Nanobody substitutions against a bacterial mRNA interferase

The surface this nanobody covers on its target, a bacterial mRNA interferase, is a patch of loops and neighboring strands, with a phenylalanine in one loop and basic side chains nearby. All structures and binding effects here are computed, and none has been measured.

Target: MRRGEVWTLRDGGYASKARPVVVVQDESVAEFDSVILCLLTSYDSDGMPTRVKISPSGDNGLFKTSYVMADKIISVDKALLGERIGVLDDEDMELVGRSLAMILGLS

Starting binder: DVQLVESGGGLVQPGGSLRLSCAASGRTISDYYMGWFRQAPGKAREFVVAIITDGTTYDAVSLEGRFTISRDNAKNTVYLQINSLRPEDTAVYYCASVRADEDDSSDNRGSFDYWGQGTLVTVSS

A model of the two together, with the target as the first chain:
Amino acid sequence: MRRGEVWTLRDGGYASKARPVVVVQDESVAEFDSVILCLLTSYDSDGMPTRVKISPSGDNGLFKTSYVMADKIISVDKALLGERIGVLDDEDMELVGRSLAMILGLS
Amino acid sequence: DVQLVESGGGLVQPGGSLRLSCAASGRTISDYYMGWFRQAPGKAREFVVAIITDGTTYDAVSLEGRFTISRDNAKNTVYLQINSLRPEDTAVYYCASVRADEDDSSDNRGSFDYWGQGTLVTVSS
């Protein structure tokens, strides 16, 4: 899996709806059984600097305007990922990278 | 009592066209996102196209626009029009649905949770 890919994540529960997540881990960091992700939400987050608006497209697998939540960074076992449903474009991932740098105090 | 029943599959020549149908019962399709998937022998199931409640469609970019979904709410039926058929389109085609809801999970092509039994399309070489 590569940075910018959109996957479904099983939440550990039987009845949990598979939620979309974005891989934010760089490809050079591939030695672990885990992967670093950001959650996606459809809850309106316009104006939040830690949330990156994503328009749905045939490439990213989303059906609703969604937001990458740079404030919801998680590390999960790769076995919890379901299927790859798409990929975010380079422009979106540039904004995600800037939001992550800001929230982590790296900018 | 919920059923999605695909029909219209069969043997077809390359370059031809085919229209598949998915008749739904026990659910009103206008309240659902509807989609088509396919599974070729020995391969993983793949997304083909979806239509959401406002009529917007999303298709797999790799399929080059050859696949068009439509629906007829009065007949509670969705359709898949397949044009310019190629041997690699040989697969079992599945109709799928998911209820459109307002939770904070983004609806996506991995959200479909109810599936028909499939209809086989064979494209001769």

Numbering is sequential along each chain and follows no antibody scheme. Initially, binder Y33, F47, A50, I52, Y58, R109 and F112 surround target F63, while the binder's CDR3 loop also makes hydrogen bonds around target S42 and salt bridges to target K17 and K64. Each round substitutes binder residues in the best design so far and is compared with it.

1. D101P/D103N changes two CDR3 aspartates. D101 salt-bridges target K17 and hydrogen-bonds through its backbone to K64, while D103 only grazes the target. The modeled pair appears to impair binding. No reliable placement emerges, though losing negative charge beside lysines, or constraining the loop with proline, could be responsible.

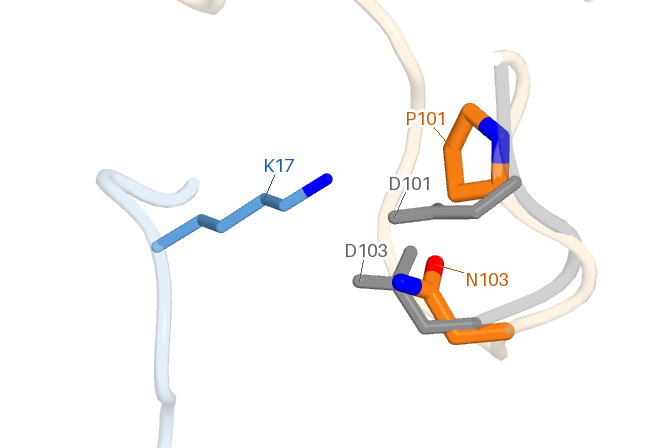
D101P/D103N near target K17, with old side chains gray, new ones orange and target residues blue. The close-ups each come from a single predicted structure, whose polar contacts are dashed; the text counts only contacts that most of the models share.

2. In S105D/R109F, S105 lightly touches target R19 and S42. R109 hydrogen-bonds to the target backbone at G58 and G61 and lies against G61, F63 and I85. The predicted complex is greatly destabilized, and its geometry is uncertain. Phenylalanine cannot supply arginine's side-chain hydrogen bond, which may contribute.

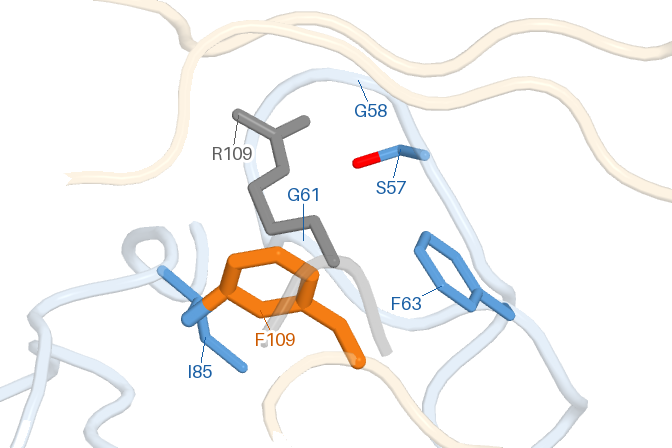
R109F beside target G58, G61, F63 and I85.

3. N108T/S111D replaces N108, which rests on target L62 and I85, and S111, which brushes target K17. It leaves a much weaker predicted binder. The new contacts are unresolved, so a poor fit for branched threonine is only a guess.

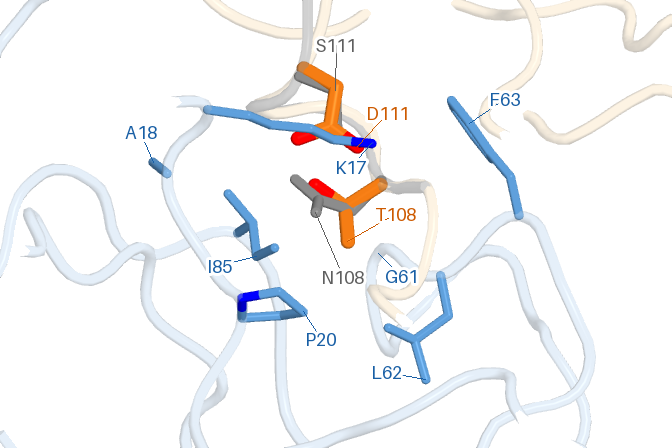
N108T/S111D with target K17, L62 and I85.

4. N108A/R109T alters neighbors that together cover target G61, L62, F63 and I85. In the model, this appears to impair binding severely. No dependable arrangement is found, but the shorter side chains would presumably cover less of that surface.

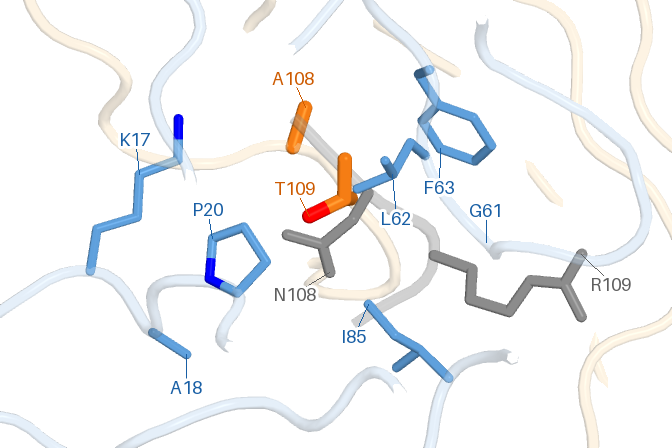
N108A/R109T laid onto the earlier pose, near target L62, F63 and I85.

5. In D107I/G110K, D107 salt-bridges target K17 and K64, and G110 skims target T8, E83 and I85. The modeled complex is strongly destabilized, with no clear binding mode. Isoleucine may fit badly, or lysine may need room that glycine does not.

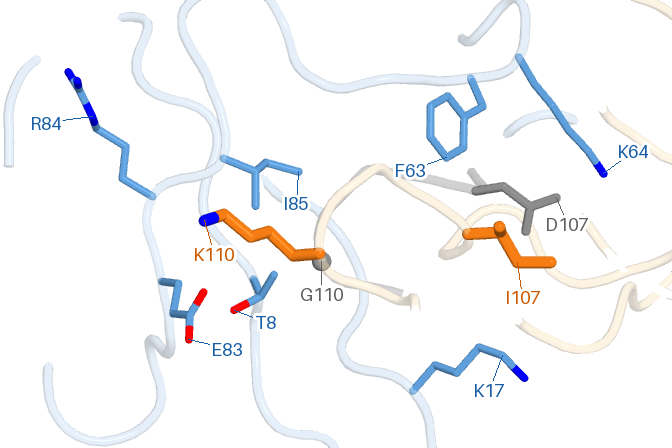
D107I/G110K among target K17, K64, E83 and I85.

6. Y58W/D107R changes that same aspartate along with CDR2 residue Y58, which lies against target P56 and F63. It gives a stronger predicted binder, and both substitutions carry forward. W58 keeps tyrosine's contacts, reaches target S57 and hydrogen-bonds to the F63 backbone. R107 retains the backbone bond to target F63 but loses the salt bridges and puts positive charge near K17. Binder D101 also loses its bond to target K64. The larger indole plausibly outweighs these costs, though neither substitution is tested alone.

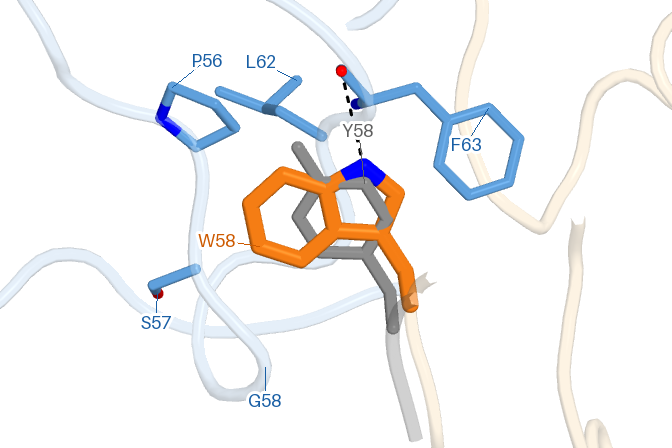
Y58W beside target P56, S57 and F63.

7. W58Y/S105G restores tyrosine where W58 meets target P56, S57 and F63, and removes a serine side chain loosely adjoining target K17 to P20. Predicted binding falls steeply. The binder cannot be placed reliably, and either lost indole contacts or a floppier CDR3 could be the cause.

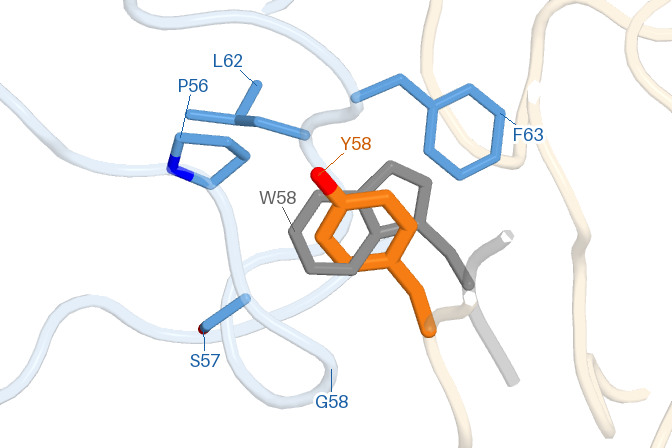
W58Y with target P56, S57 and F63.

8. R107D/R109I replaces the arginine near target K17 and the one bonded to the target G58 backbone. The computed complex is greatly destabilized. D107 regains a salt bridge to target K64, and I109 still meets G61, F63 and I85, but the G58 bond is gone. Binder F47 also leaves target F63, and binder D104 loses its backbone bonds to target T41 and S42. These losses apparently outweigh the better charge match.

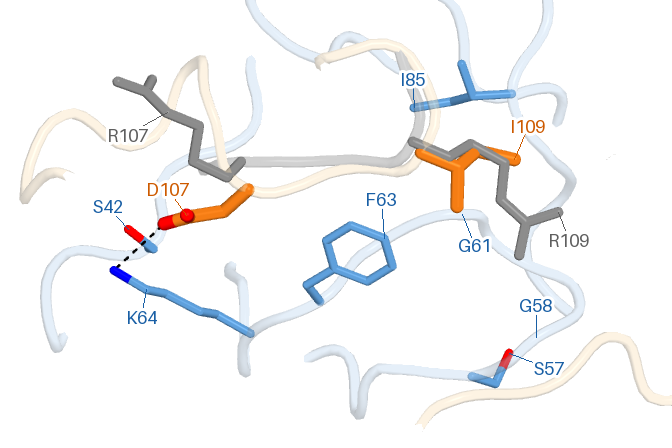
R107D/R109I near target G58, F63 and K64.

9. In S105V/S106T, S105 has only glancing contacts, while S106 touches target P20 and hydrogen-bonds to S66 and the S42 backbone. The result is a stronger predicted binder, which becomes the best design so far. V105 nestles against target K17 and R19, and T106 keeps serine's hydrogen bonds while pressing on S66. Binder D103 and D104 gain backbone bonds to target S42, and binder N108 bonds to the target A18 backbone. The two beta-branched residues may fill small gaps and steady the loop.

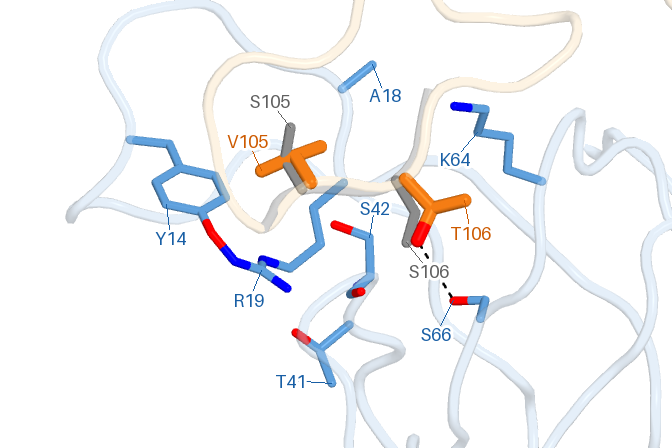
S105V/S106T with target R19, S42 and S66.

10. W58F/N108S changes the side chains that hydrogen-bond to the target backbone at F63 and A18, respectively. As modeled, it appears to impair binding. Both bonds disappear, F58 touches only target P56 and F63, and S108 keeps L62 but loses I85. Binder D104 also loses a salt bridge to target R19. The smaller side chains probably reach too little of the surface.

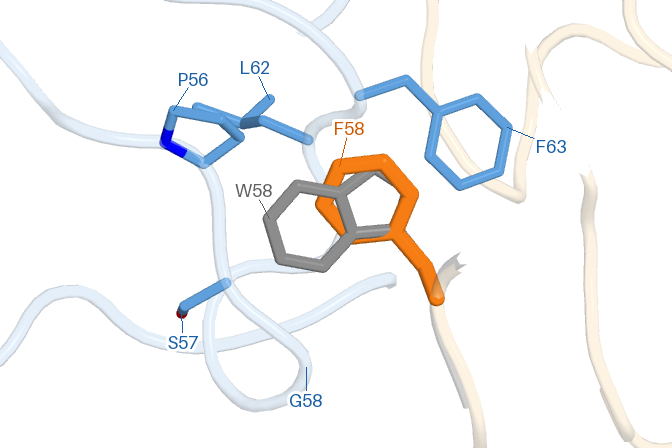
W58F beside target P56, S57 and F63.

11. In D101S/D104Y, D101 now has no steady contact, whereas D104 salt-bridges target R19 and bonds through its backbone to T41 and S42. The predicted complex is much less stable. The binder shifts, with Y104 lying on target R19 and P20 and S101 grazing K64. A new salt bridge from binder E102 to target K17 seemingly cannot replace the D104 network.

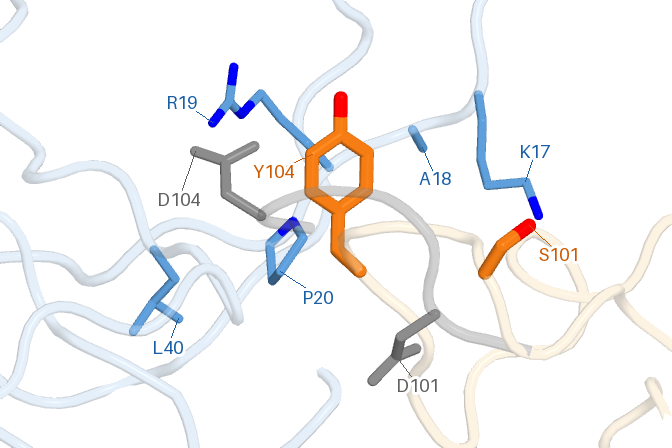
D101S/D104Y near target R19 and P20, with the old binder laid onto the new pose.

12. I52V/T106W involves I52, a CDR2 contact for target F63, and T106, which bonds to target S42 and S66. It leaves a far weaker predicted binder with no settled position. Tryptophan probably crowds a site suited to a small hydroxyl side chain, and valine may loosen the hold on F63.

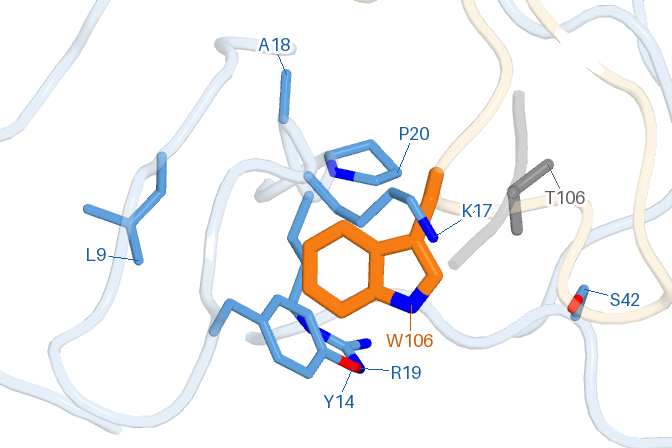
T106W laid onto the earlier pose, near target R19, P20 and S42.

13. D104N/R109Y changes the partners of target R19 and the target G58 backbone. Modeled binding appears badly impaired. In a shifted pose, N104 rests on target P20 and Y109 scarcely reaches E83. Asparagine is close to aspartate in size, so charge may matter, but losing R109 could also explain the result.

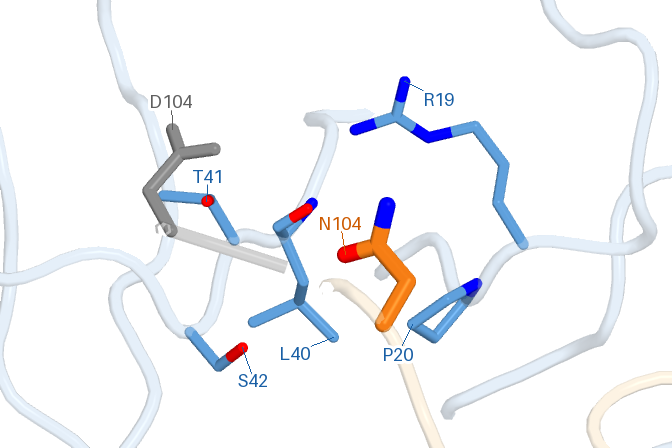
D104N near target R19, P20 and S42, with the old binder laid onto the new pose.

14. R109S/F112L substitutes two CDR3 residues that flank target F63. The computed complex is heavily destabilized. The new contacts are uncertain, but smaller side chains would likely open the enclosure around that ring.

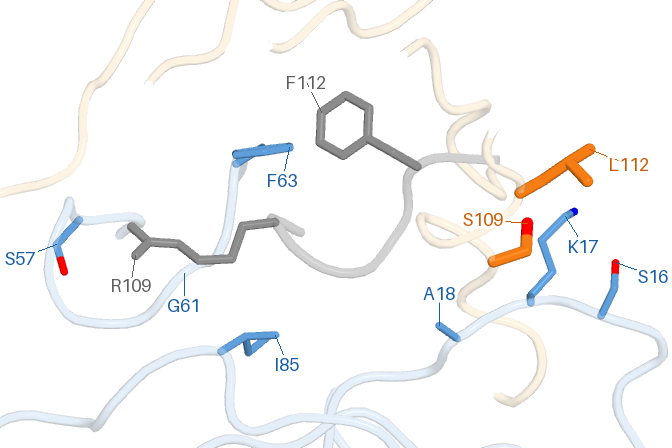
R109S/F112L laid onto the earlier pose, near target G61, F63 and I85.

15. In D103Y/D104E, the aspartates salt-bridge target K17 and R19, respectively, and both bond through their backbones to S42. The predicted binder is far weaker. E104 keeps the R19 bridge and Y103 meets target S42 and Y43, but the pose shifts and binder W58 loses its hydrogen bond to target F63. Keeping the charge at 104 seems insufficient to preserve the fit.

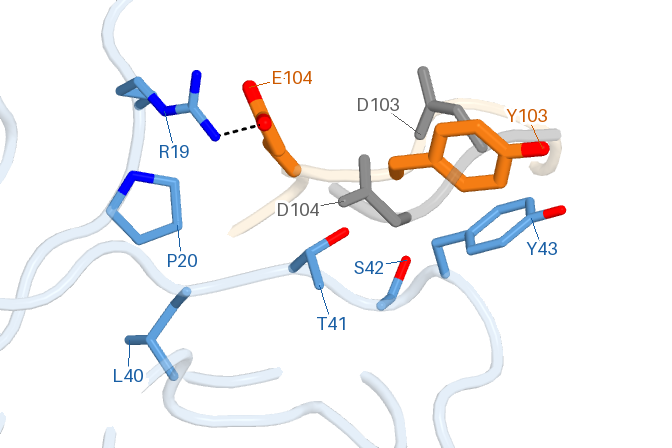
D103Y/D104E near target R19, S42 and Y43, with the old binder laid onto the new pose.

16. W58V/N108I replaces W58, on target P56, S57 and F63, and N108, on target A18, L62 and I85. This appears to impair modeled binding sharply, and no trustworthy structure results. Neither new side chain can hydrogen-bond to the target backbone, which may be part of the reason.

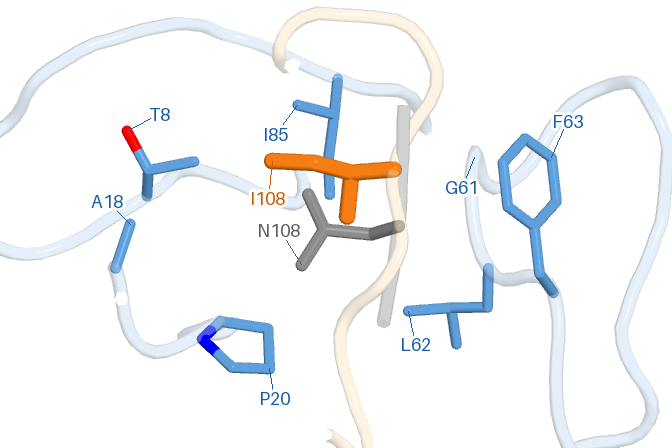
N108I among target A18, L62 and I85.

17. D104H/R107W puts rings in place of the aspartate paired with target R19 and the arginine near target K17. The predicted complex is greatly destabilized. Its geometry is unclear, leaving added bulk and a lost salt bridge as possible explanations.

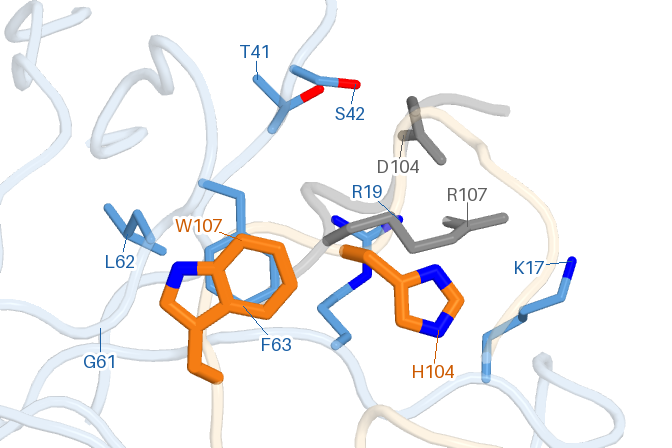
D104H/R107W laid onto the earlier pose, near target K17, R19 and F63.

18. D101N/D103Y neutralizes D101, which lacks a steady partner, and D103, which pairs with target K17. It leaves a much weaker predicted binder that cannot be positioned with confidence. Reduced attraction to this basic patch is a plausible cause.

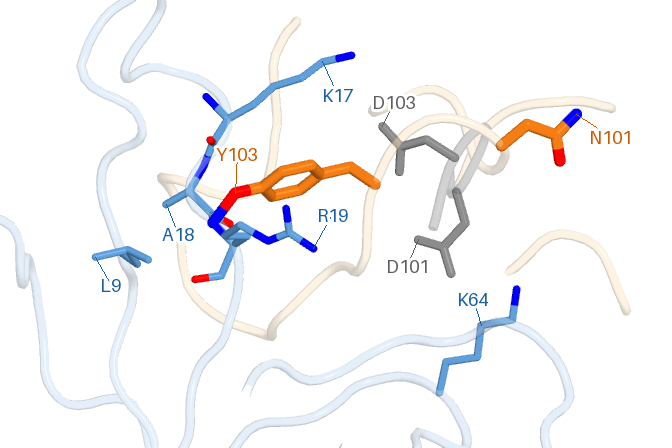
D101N/D103Y with target K17, R19 and K64.

19. R107D/R109I returns, now alongside V105 and T106, again replacing the arginines near target K17 and G58. Modeled binding appears severely impaired. D107 salt-bridges target K17 and K64, and I109 keeps the nonpolar contacts, but the G58 bond is lost, as is binder W58's bond to target F63. As in round 8, restored salt bridges seem unable to make up for replacing R109.

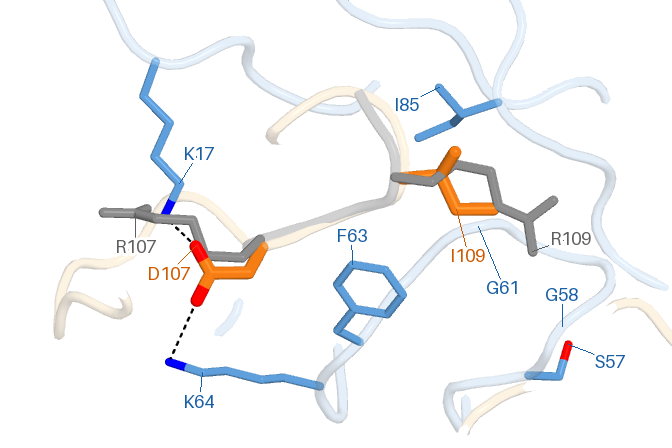
R107D/R109I among target K17, G58, F63 and K64.

The best design overall comes from round 9 and carries Y58W/S105V/S106T/D107R. It is predicted to bind far better than the starting design, with moderate confidence in the modeled interface.

Final binder: DVQLVESGGGLVQPGGSLRLSCAASGRTISDYYMGWFRQAPGKAREFVVAIITDGTTWDAVSLEGRFTISRDNAKNTVYLQINSLRPEDTAVYYCASVRADEDDVTRNRGSFDYWGQGTLVTVSS

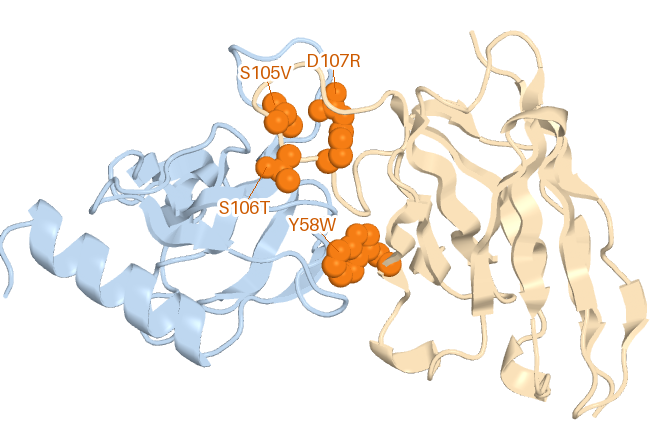
The final complex, with the target pale blue, the binder pale orange and side chains that differ from the start as orange spheres.

The predictions favor a binder that encloses target F63 and hydrogen-bonds to the backbone around it. Binder Y33, F47, A50, I52 and F112 supply the nonpolar enclosure, while tryptophan at 58, asparagine at 108 and arginine at 109 each combine surface contact with a side-chain bond to the target backbone. Along CDR3, they favor aspartates at 103 and 104 for target K17 and R19, a small nonpolar residue such as valine at 105, and a small hydroxyl residue such as threonine at 106. Position 107 bonds to target F63 through its backbone and need not be acidic, at least alongside W58.

Because substitutions always come in pairs, these individual preferences are inferences. With that limit, the predictions argue against replacing R109 or N108, shrinking W58, neutralizing or lengthening the aspartates at 103 and 104, and putting bulky rings at 103, 104, 106 or 107.